# Fitting a minibinder to a putative shiga-like toxin A subunit

The surface in question is a patch of β-strands and neighbouring helices on a putative shiga-like toxin A subunit from Erwiniaceae. It mixes aliphatic side chains and tyrosines with polar and charged groups.

Target sequence: MKRLLLASIIFSCPAWADTPEDNNCKAPQSGTASIMMDEMSRSMRIDTDSIVKEKTTTELIYNNPITNRLASQYALQSYNEAPNNWTSLKSYKEIFSEHNVRNLIIKFTFENKEKKQNVFLVSTLASDDECSVRFNGYIIVKREF

Starting minibinder, 63 residues: MSEEEFEVLDLPDGFTLTILKAKSKEAGKALIKVAIKYVKEEYSGEEAEKVVKKLEELLEKIQ

The two are predicted to dock like this:
């Protein structure tokens, strides 16, 4: 399996556009937004090609640091979910403990070409260095398409 | 909450909240707490209070 986590920022420094100041982890072009679009396509079978990306809006609703205990829980989950054991549990714990990791919940509003909207509350872990440390899940607030 | 769990909650003005996928209990709790805050900030009245109560019940089930 490719470590597309590299492409998702963990091992290749997030592009400077992924820093909190330059990319804002709530940005419509963020890795979290991309993952939510993948969820719409894969899990909900939504035609995401119809989304007008320039109309995507976002709102950061929740931002709290995670505790060391919670970081260890996420590390264990990520270790157990990994397709291979190349990355140690200790390395996962460092990923979730370094650089001010916090849980963000972001409201995404996606609009398609027919002006229909899908609205989600999305949970992701982010650090000062990257916005998609771990995609945690979502709630559908509205689904029009 | 490691499994998909669906709950459809009607909100005022015809919005519907669907509770879906959380990859951990901690993520699920945070999402539900934020949903409670969202409903309290965006809606009022008896329907919003019913939705909040349902969300609080879901939060208890995750414990």
């Amino acid at each position: 399996m490719k470590r597309l986590l590299l492409a998702s920022i963990i091992f290749s420094c997030p592009a400077w556009a992924d820093t909190p100041e330059d990319n804002n982890c709530k940005a419509p072009q963020s890795g979290t937004a991309s993952i939510m679009m993948d969820e719409m396509s894969r899990s909900m079978r939504i035609d995401t090609d119809s989304i007008v990306k320039e109309k995507t809006t976002t709102e950061l609703i929740y931002n709290n640091p995670i505790t060391n205990r919670l970081a260890s829980q996420y590390a264990l989950q990520s270790y157990n979910e990994a397709p291979n054991n190349w990355t140690s549990l200790k390395s996962y714990k460092e990923i979730f403990s370094e650089h001010n990791v916090r849980n963000l919940i972001i409201k995404f509003t996606f609009e398609n070409k027919e002006k229909k909207q899908n609205v989600f509350l999305v949970s992701t872990l982010a650090s000062d260095d990257e916005c998609s440390v771990r995609f945690n899940g979502y709630i559908i607030v509205k689904r029009e398409f | 909450m490691s499994e998909e769990e669906f709950e459809v909650l009607d909100l005022p003005d015809g919005f519907t909240l669907t509770i879906l996928k959380a990859k951990s209990k901690e993520a699920g709790k945070a999402l539900i707490k934020v949903a409670i805050k969202y409903v309290k900030e965006e809606y009022s009245g008896e329907e919003a209070e019913k939705v909040v109560k349902k969300l609080e019940e879901l939060l208890e089930k995750i414990q």

All structures and outcomes here are computed by a structural model, so they are plausible but untested by experiment. Each candidate is made from the template, the best design so far, and compared with it.

## Candidate 1

The starting binder has no reliable placement on the target, so its contacts are unknown. What do A30→V and L31→G, in its first helix, do?

Prediction: The candidate ranks worse and is dropped. It too lacks a reliable placement. Glycine may loosen the helix, but no contacts support that guess.

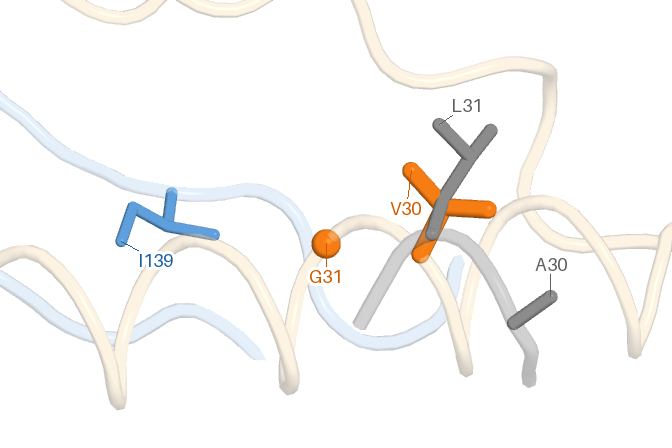
L31→G and A30→V near target I139, with the old binder overlaid on the new pose, old side chains gray, new ones orange and target residues blue. Throughout, dashed lines are the polar contacts of just the one model drawn; the text goes by what most predictions agree on, which may be fewer bonds.

## Candidate 2

How does the same helix respond to E26→R, a charge reversal, with L31→I?

Prediction: The predicted effect is negative, and the template stays. The binder remains unplaced, leaving the cause open.

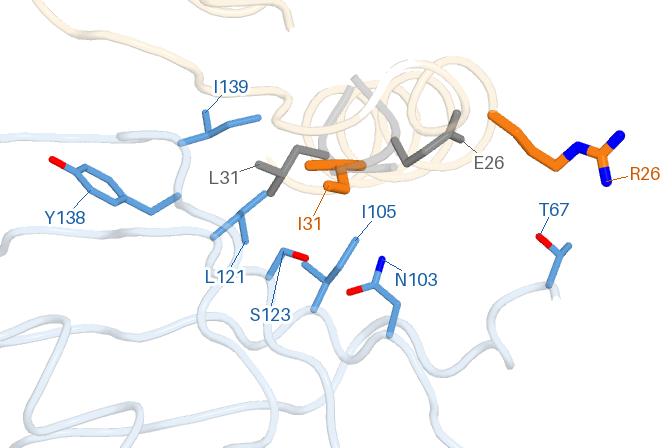
L31→I and E26→R, with target residues including N103, I105 and L121.

## Candidate 3

K21→R in a binder loop and E26→D in the first helix both preserve charge. Do they matter?

Prediction: The rank is about the same, and neither is kept. No dependable binding mode emerges.

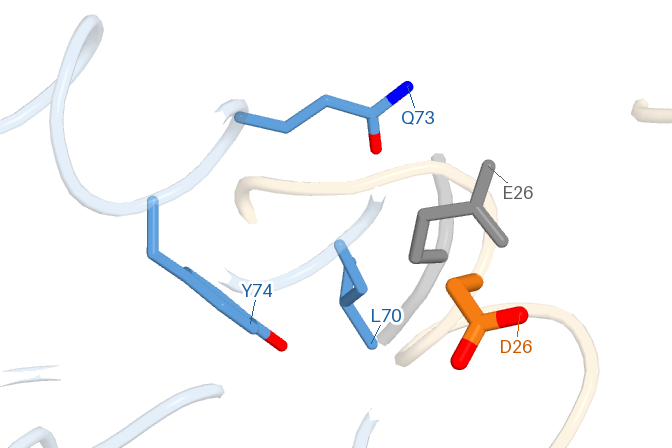
E26→D near target L70, Q73 and Y74.

## Candidate 4

What if polar side chains turn hydrophobic, through T16→L in the binder's second strand and E26→M in its first helix?

Prediction: By the model, binding is about as likely as before, and the template stands. The docking is still uncertain.

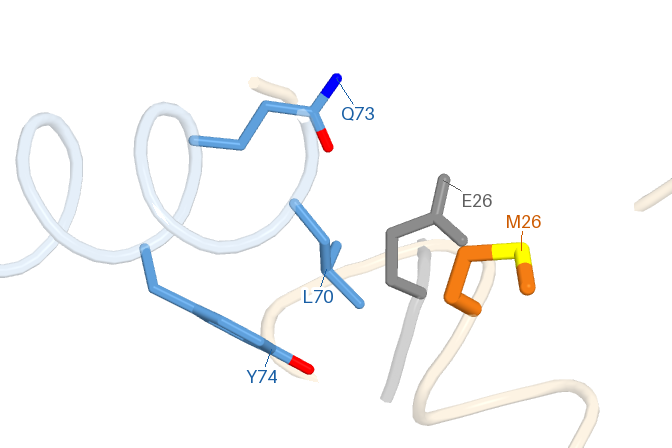
E26→M near target L70, Q73 and Y74.

## Candidate 5

L20→F puts a ring on the binder's second strand, while L31→V shortens a helix side chain. What follows?

Prediction: This pair ranks worse and is discarded, again without trustworthy contacts. Glycine, isoleucine and valine all favor helices less than leucine does, which may matter at position 31, though none is tested alone.

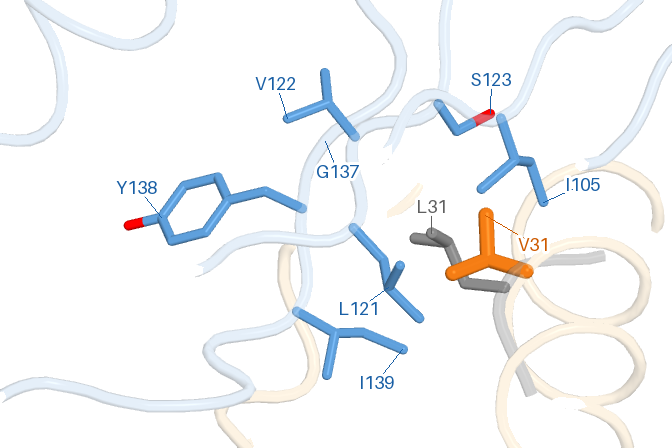
L31→V, with target residues including I105, L121 and I139.

## Candidate 6

Do flexible methionines, T18→M in the binder's second strand and A30→M in its first helix, change the picture?

Prediction: The predicted effect is roughly neutral, so the template is unchanged. The binder still has no settled position.

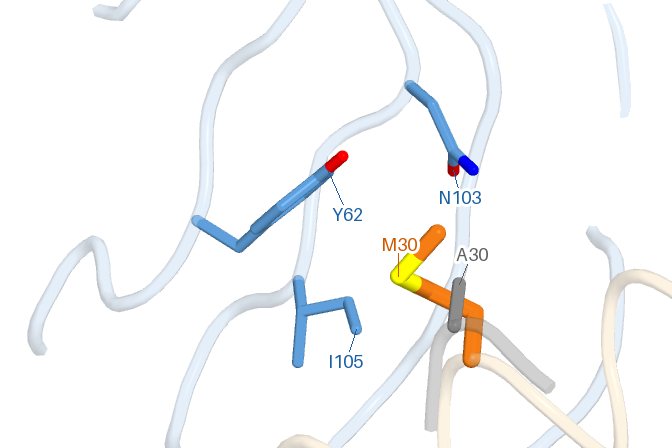
A30→M near target Y62, N103 and I105.

## Candidate 7

How does L20→F fare alongside T16→E, which adds a negative charge to the same binder strand?

Prediction: It ranks about level with the template and is not adopted. Placement stays unresolved, but the result hints that L31→V is the costlier part of candidate 5.

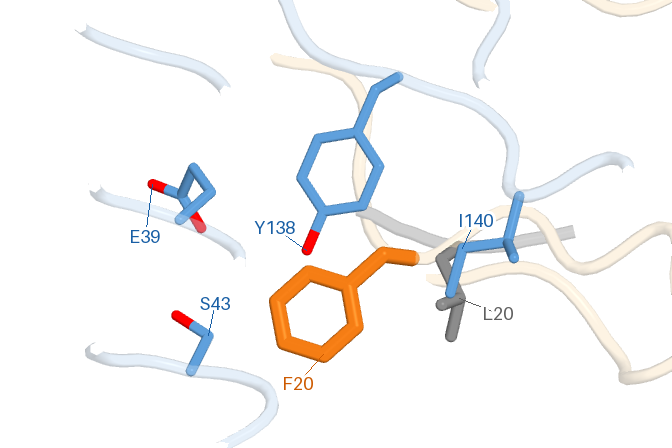
L20→F near target E39, S43, Y138 and I140.

## Candidate 8

K23→A removes a charge from a binder loop, and V39→I enlarges a side chain in the first helix. What is the effect?

Prediction: The rank hardly moves, and the starting design remains the template. There is still no defined interface to interpret.

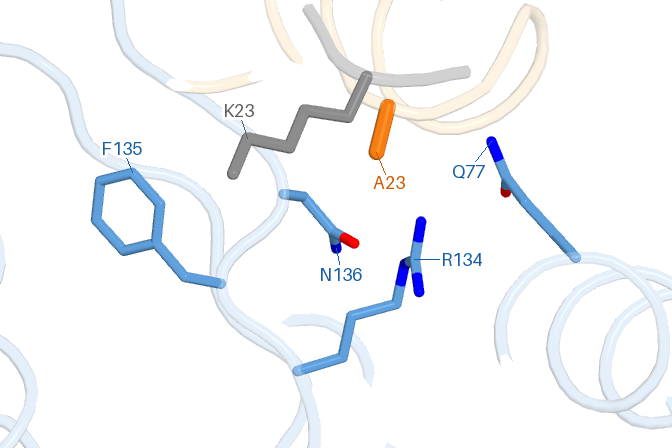
K23→A near target Q77, R134, F135 and N136.

## Candidate 9

F15→N makes a position on the binder's second strand polar, while K23→R keeps the loop's charge. Neither old residue has assignable contacts. How does the pair rank?

Prediction: It ranks far better and becomes the template, carrying both substitutions forward. The binder now has a defined position. Its R23 forms a salt bridge with target E81, lies against R134 and N136, and makes hydrogen bonds involving backbone atoms with Q77, F135 and N136. Binder N15 only grazes target V141 and K142.

Arginine's broad guanidinium group may anchor the loop despite the like charge of target R134. Losing the phenylalanine could also matter, so the credit belongs to the pair.

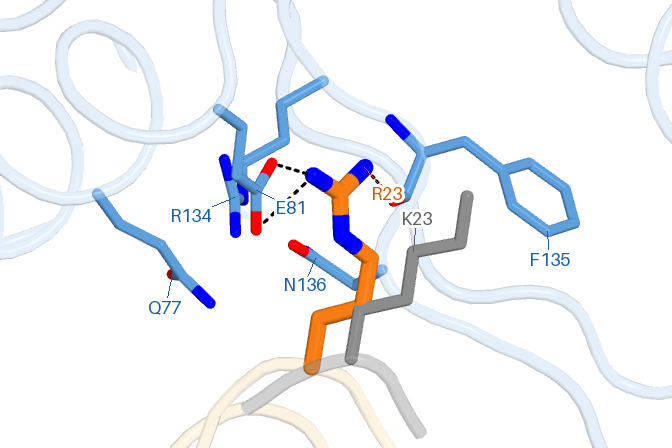
K23→R near target Q77, E81, R134, F135 and N136.

## Candidate 10

Binder L20 rests on target Y138, and binder L31 sits among target I105, L121, S123, Y138 and I139. What do L20→N and L31→F do?

Prediction: The candidate is far less likely to bind, by the model, and is dropped. Its placement becomes uncertain. Phenylalanine may crowd a site that fits leucine, and asparagine may cover the tyrosine ring poorly.

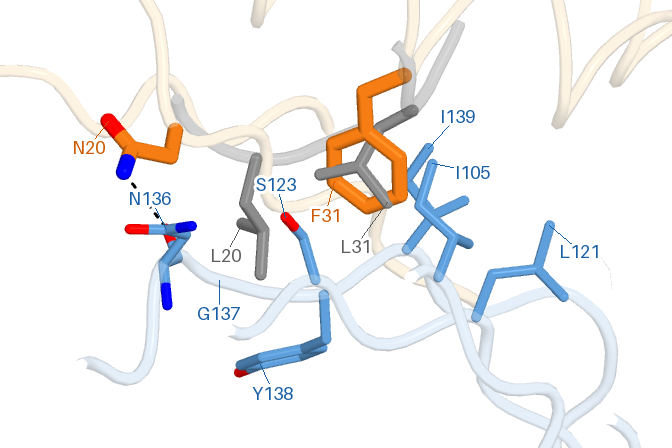
L31→F and L20→N, with target residues including I105, L121 and Y138.

## Candidate 11

L20→M changes the same binder residue beside target Y138, and K29→R alters a helix position with no steady target partner. What results?

Prediction: The predicted effect is positive, and both substitutions enter the template. M20 still lies against target Y138 and adds a hydrogen bond between their backbones, while R29 has no lasting contact. Elsewhere, binder L31 gains contact with target G137, and binder R23 loses its hydrogen bond to target F135. Unbranched methionine may let the strands settle together, although its effect is not isolated.

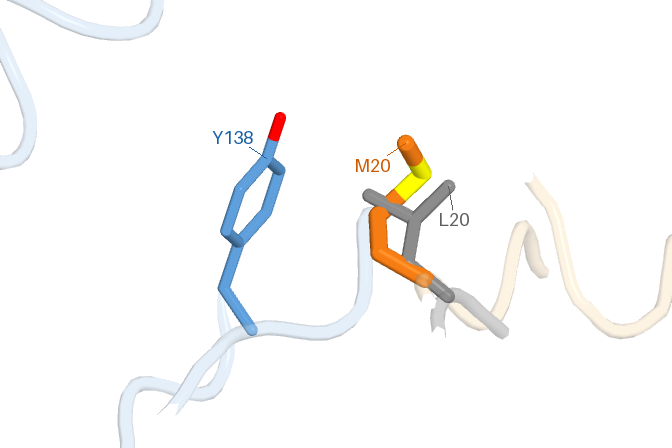
L20→M beside target Y138.

## Candidate 12

Binder L31 now nestles among target I105, L121 to S123 and G137 to I139. A helical turn away, A35 just brushes target L121 and I139. What happens with L31→V and A35→L?

Prediction: The design ranks far worse and is set aside. It no longer docks reliably. Valine may underfill the hydrophobic site, while leucine at position 35 may push the helix away.

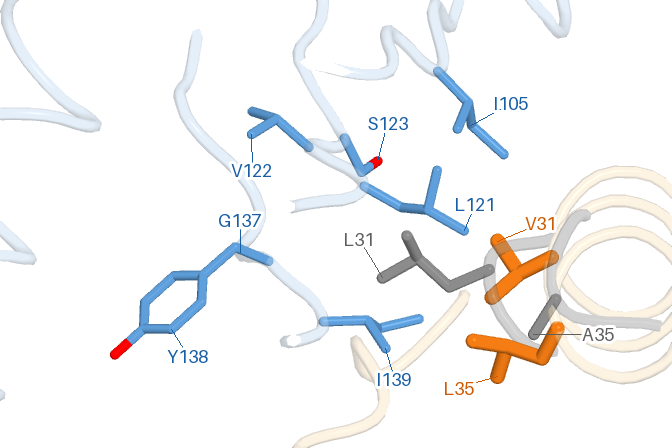
L31→V and A35→L, with target residues including I105, L121 and I139.

## Candidate 13

Binder R23 pairs with target E81, and binder V34, in the first helix, touches target I61, Y62, I105 and L121. How do R23→W and V34→I fare?

Prediction: By the model, binding is much less likely, so the template stays. No clear binding mode survives. Tryptophan cannot form the salt bridge, a plausible cause, though the larger isoleucine may contribute.

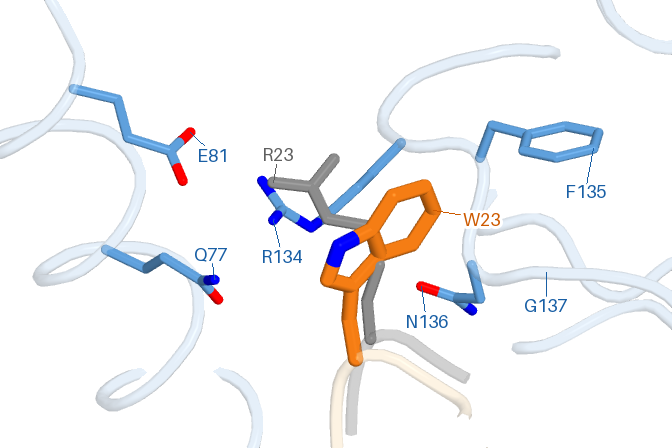
R23→W, with target residues including Q77, E81 and R134.

## Candidate 14

Binder T18 lies against target I140, their backbones hydrogen-bonded. What comes of T18→V together with R23→V, at the loop position facing target E81?

Prediction: The predicted effect is strongly negative, and neither is kept. The binder loses its defined position. Valine preserves threonine's shape but neither arginine's reach nor its charge, which suggests the loop as the cause without clearing T18→V.

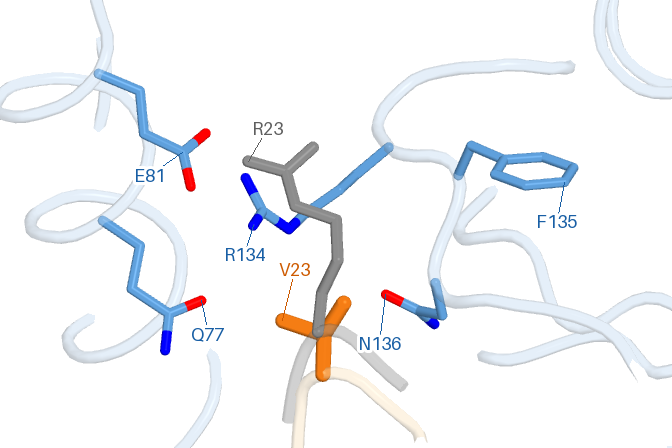
R23→V near target Q77, E81, R134, F135 and N136.

## Candidate 15

The binder's terminal M1 skims target E39 and R42, while its T18 pairs with target I140. What do M1→R and T18→I bring?

Prediction: The candidate ranks far worse and is discarded. R1 has no steady partner, yet I18 retains the backbone bond and packing with target I140. Binder R23 even gains backbone hydrogen bonds with target R134 and F135. These contacts do not explain the drop.

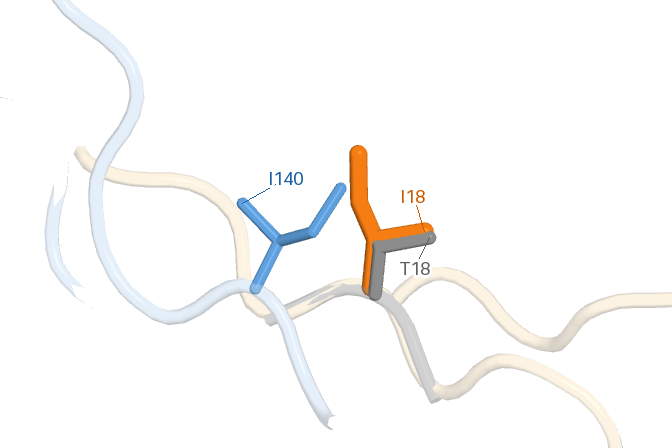
T18→I beside target I140.

## Candidate 16

In the binder's first helix, V34 meets target I61, Y62, I105 and L121, and E42 lightly contacts target K107. How do V34→F and E42→A compare?

Prediction: This design is far less likely to bind, by the model, and the template holds. F34 keeps the other partners but loses target L121, and A42 has no stable contact. Binder A30 also parts from target Y62, and binder Y38 from target K107. The bulky ring may lift the helix, and removing glutamate may cost some attraction to the lysine.

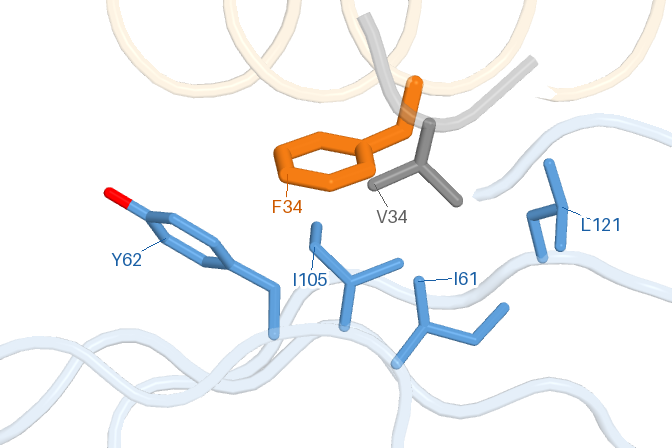
V34→F near target I61, Y62, I105 and L121.

## Candidate 17

What if aromatic rings replace binder T18, against target I140, and binder E42, at the fringe of target K107, through T18→F and E42→W?

Prediction: The rank is much worse, and the pair is dropped. Either ring might obstruct docking, but without a reliable placement this is conjecture.

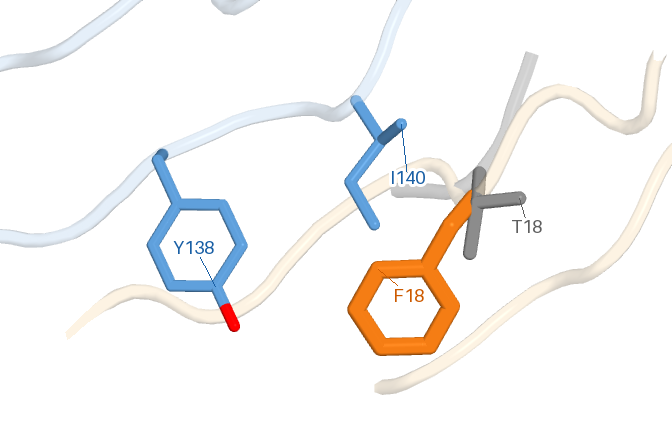
T18→F near target Y138 and I140.

## Candidate 18

L17, on the binder's second strand, leans on target I139, and binder R23 engages target Q77, E81, R134 and N136. What is the effect of L17→V with R23→H?

Prediction: The predicted effect is sharply negative, leaving the template in place. The docking becomes unclear. Histidine, shorter and mostly neutral, probably replaces arginine poorly, and valine may fall short of target I139.

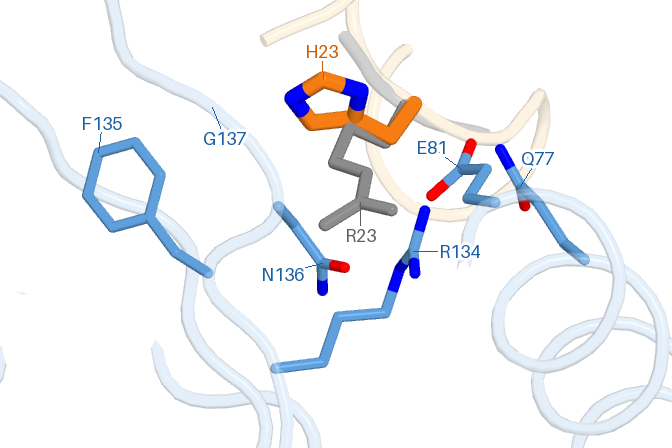
R23→H, with target residues including E81, R134 and N136.

## Candidate 19

Binder E26 touches target L70 and hydrogen-bonds to target Y74 and N103. How does E26→P fare with R23→V, which replaces the partner of target E81?

Prediction: It ranks far worse and is not kept. No dependable placement remains, plausibly because neither new side chain can reproduce the polar interactions. Proline may also reshape the beginning of the helix.

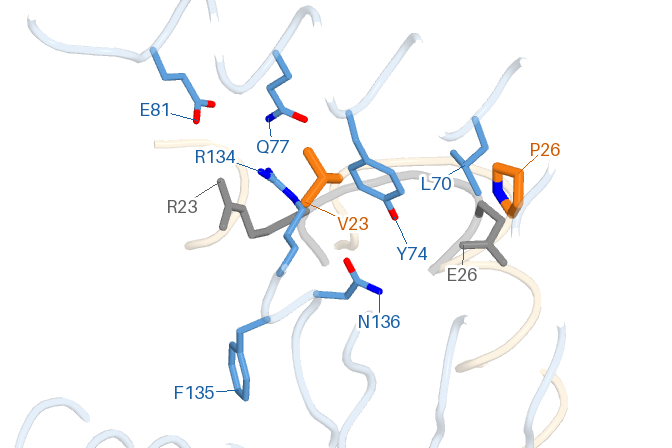
R23→V and E26→P, with target residues including L70, Y74 and E81.

## What this target wants from a binder

The best design is candidate 11, which carries F15→N, L20→M, K23→R and K29→R. It ranks far better than the start, and its interface is predicted with confidence.

Final sequence: MSEEEFEVLDLPDGNTLTIMKARSKEAGRALIKVAIKYVKEEYSGEEAEKVVKKLEELLEKIQ

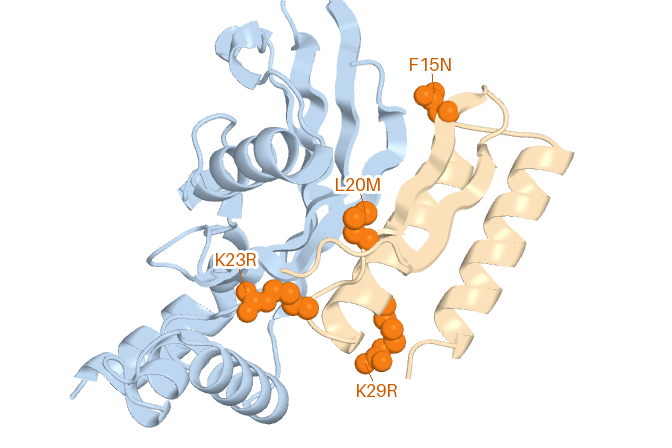
The final complex, with the target pale blue, the binder pale orange and side chains that differ from the start as orange spheres.

The predictions favor a binder strand that pairs with a target strand. Binder T18 and M20 make backbone hydrogen bonds with target I140 and Y138, hydrophobic L17 and I19 cover target I139, and N15 meets target K142.

In the binder's loop, they favor arginine at position 23, long and positive enough to pair with target E81. Nearby, polar S24 and E26 hydrogen-bond to target Y74, with E26 also reaching target N103.

Along the binder's helix, they favor moderately sized aliphatic side chains, leucine at 31 and valine at 34, over target I105 and L121. Small A27 and A30 fit against target N136 and Y62, and aromatic Y38 covers target K107 and V141.

The predictions disfavor designs that replace binder R23 or L31, add bulk at 34 or 35, or put hydrophobic residues at 18 once the interface has formed. Since all substitutions come in pairs, each preference is an inference, best supported where it recurs with different partners.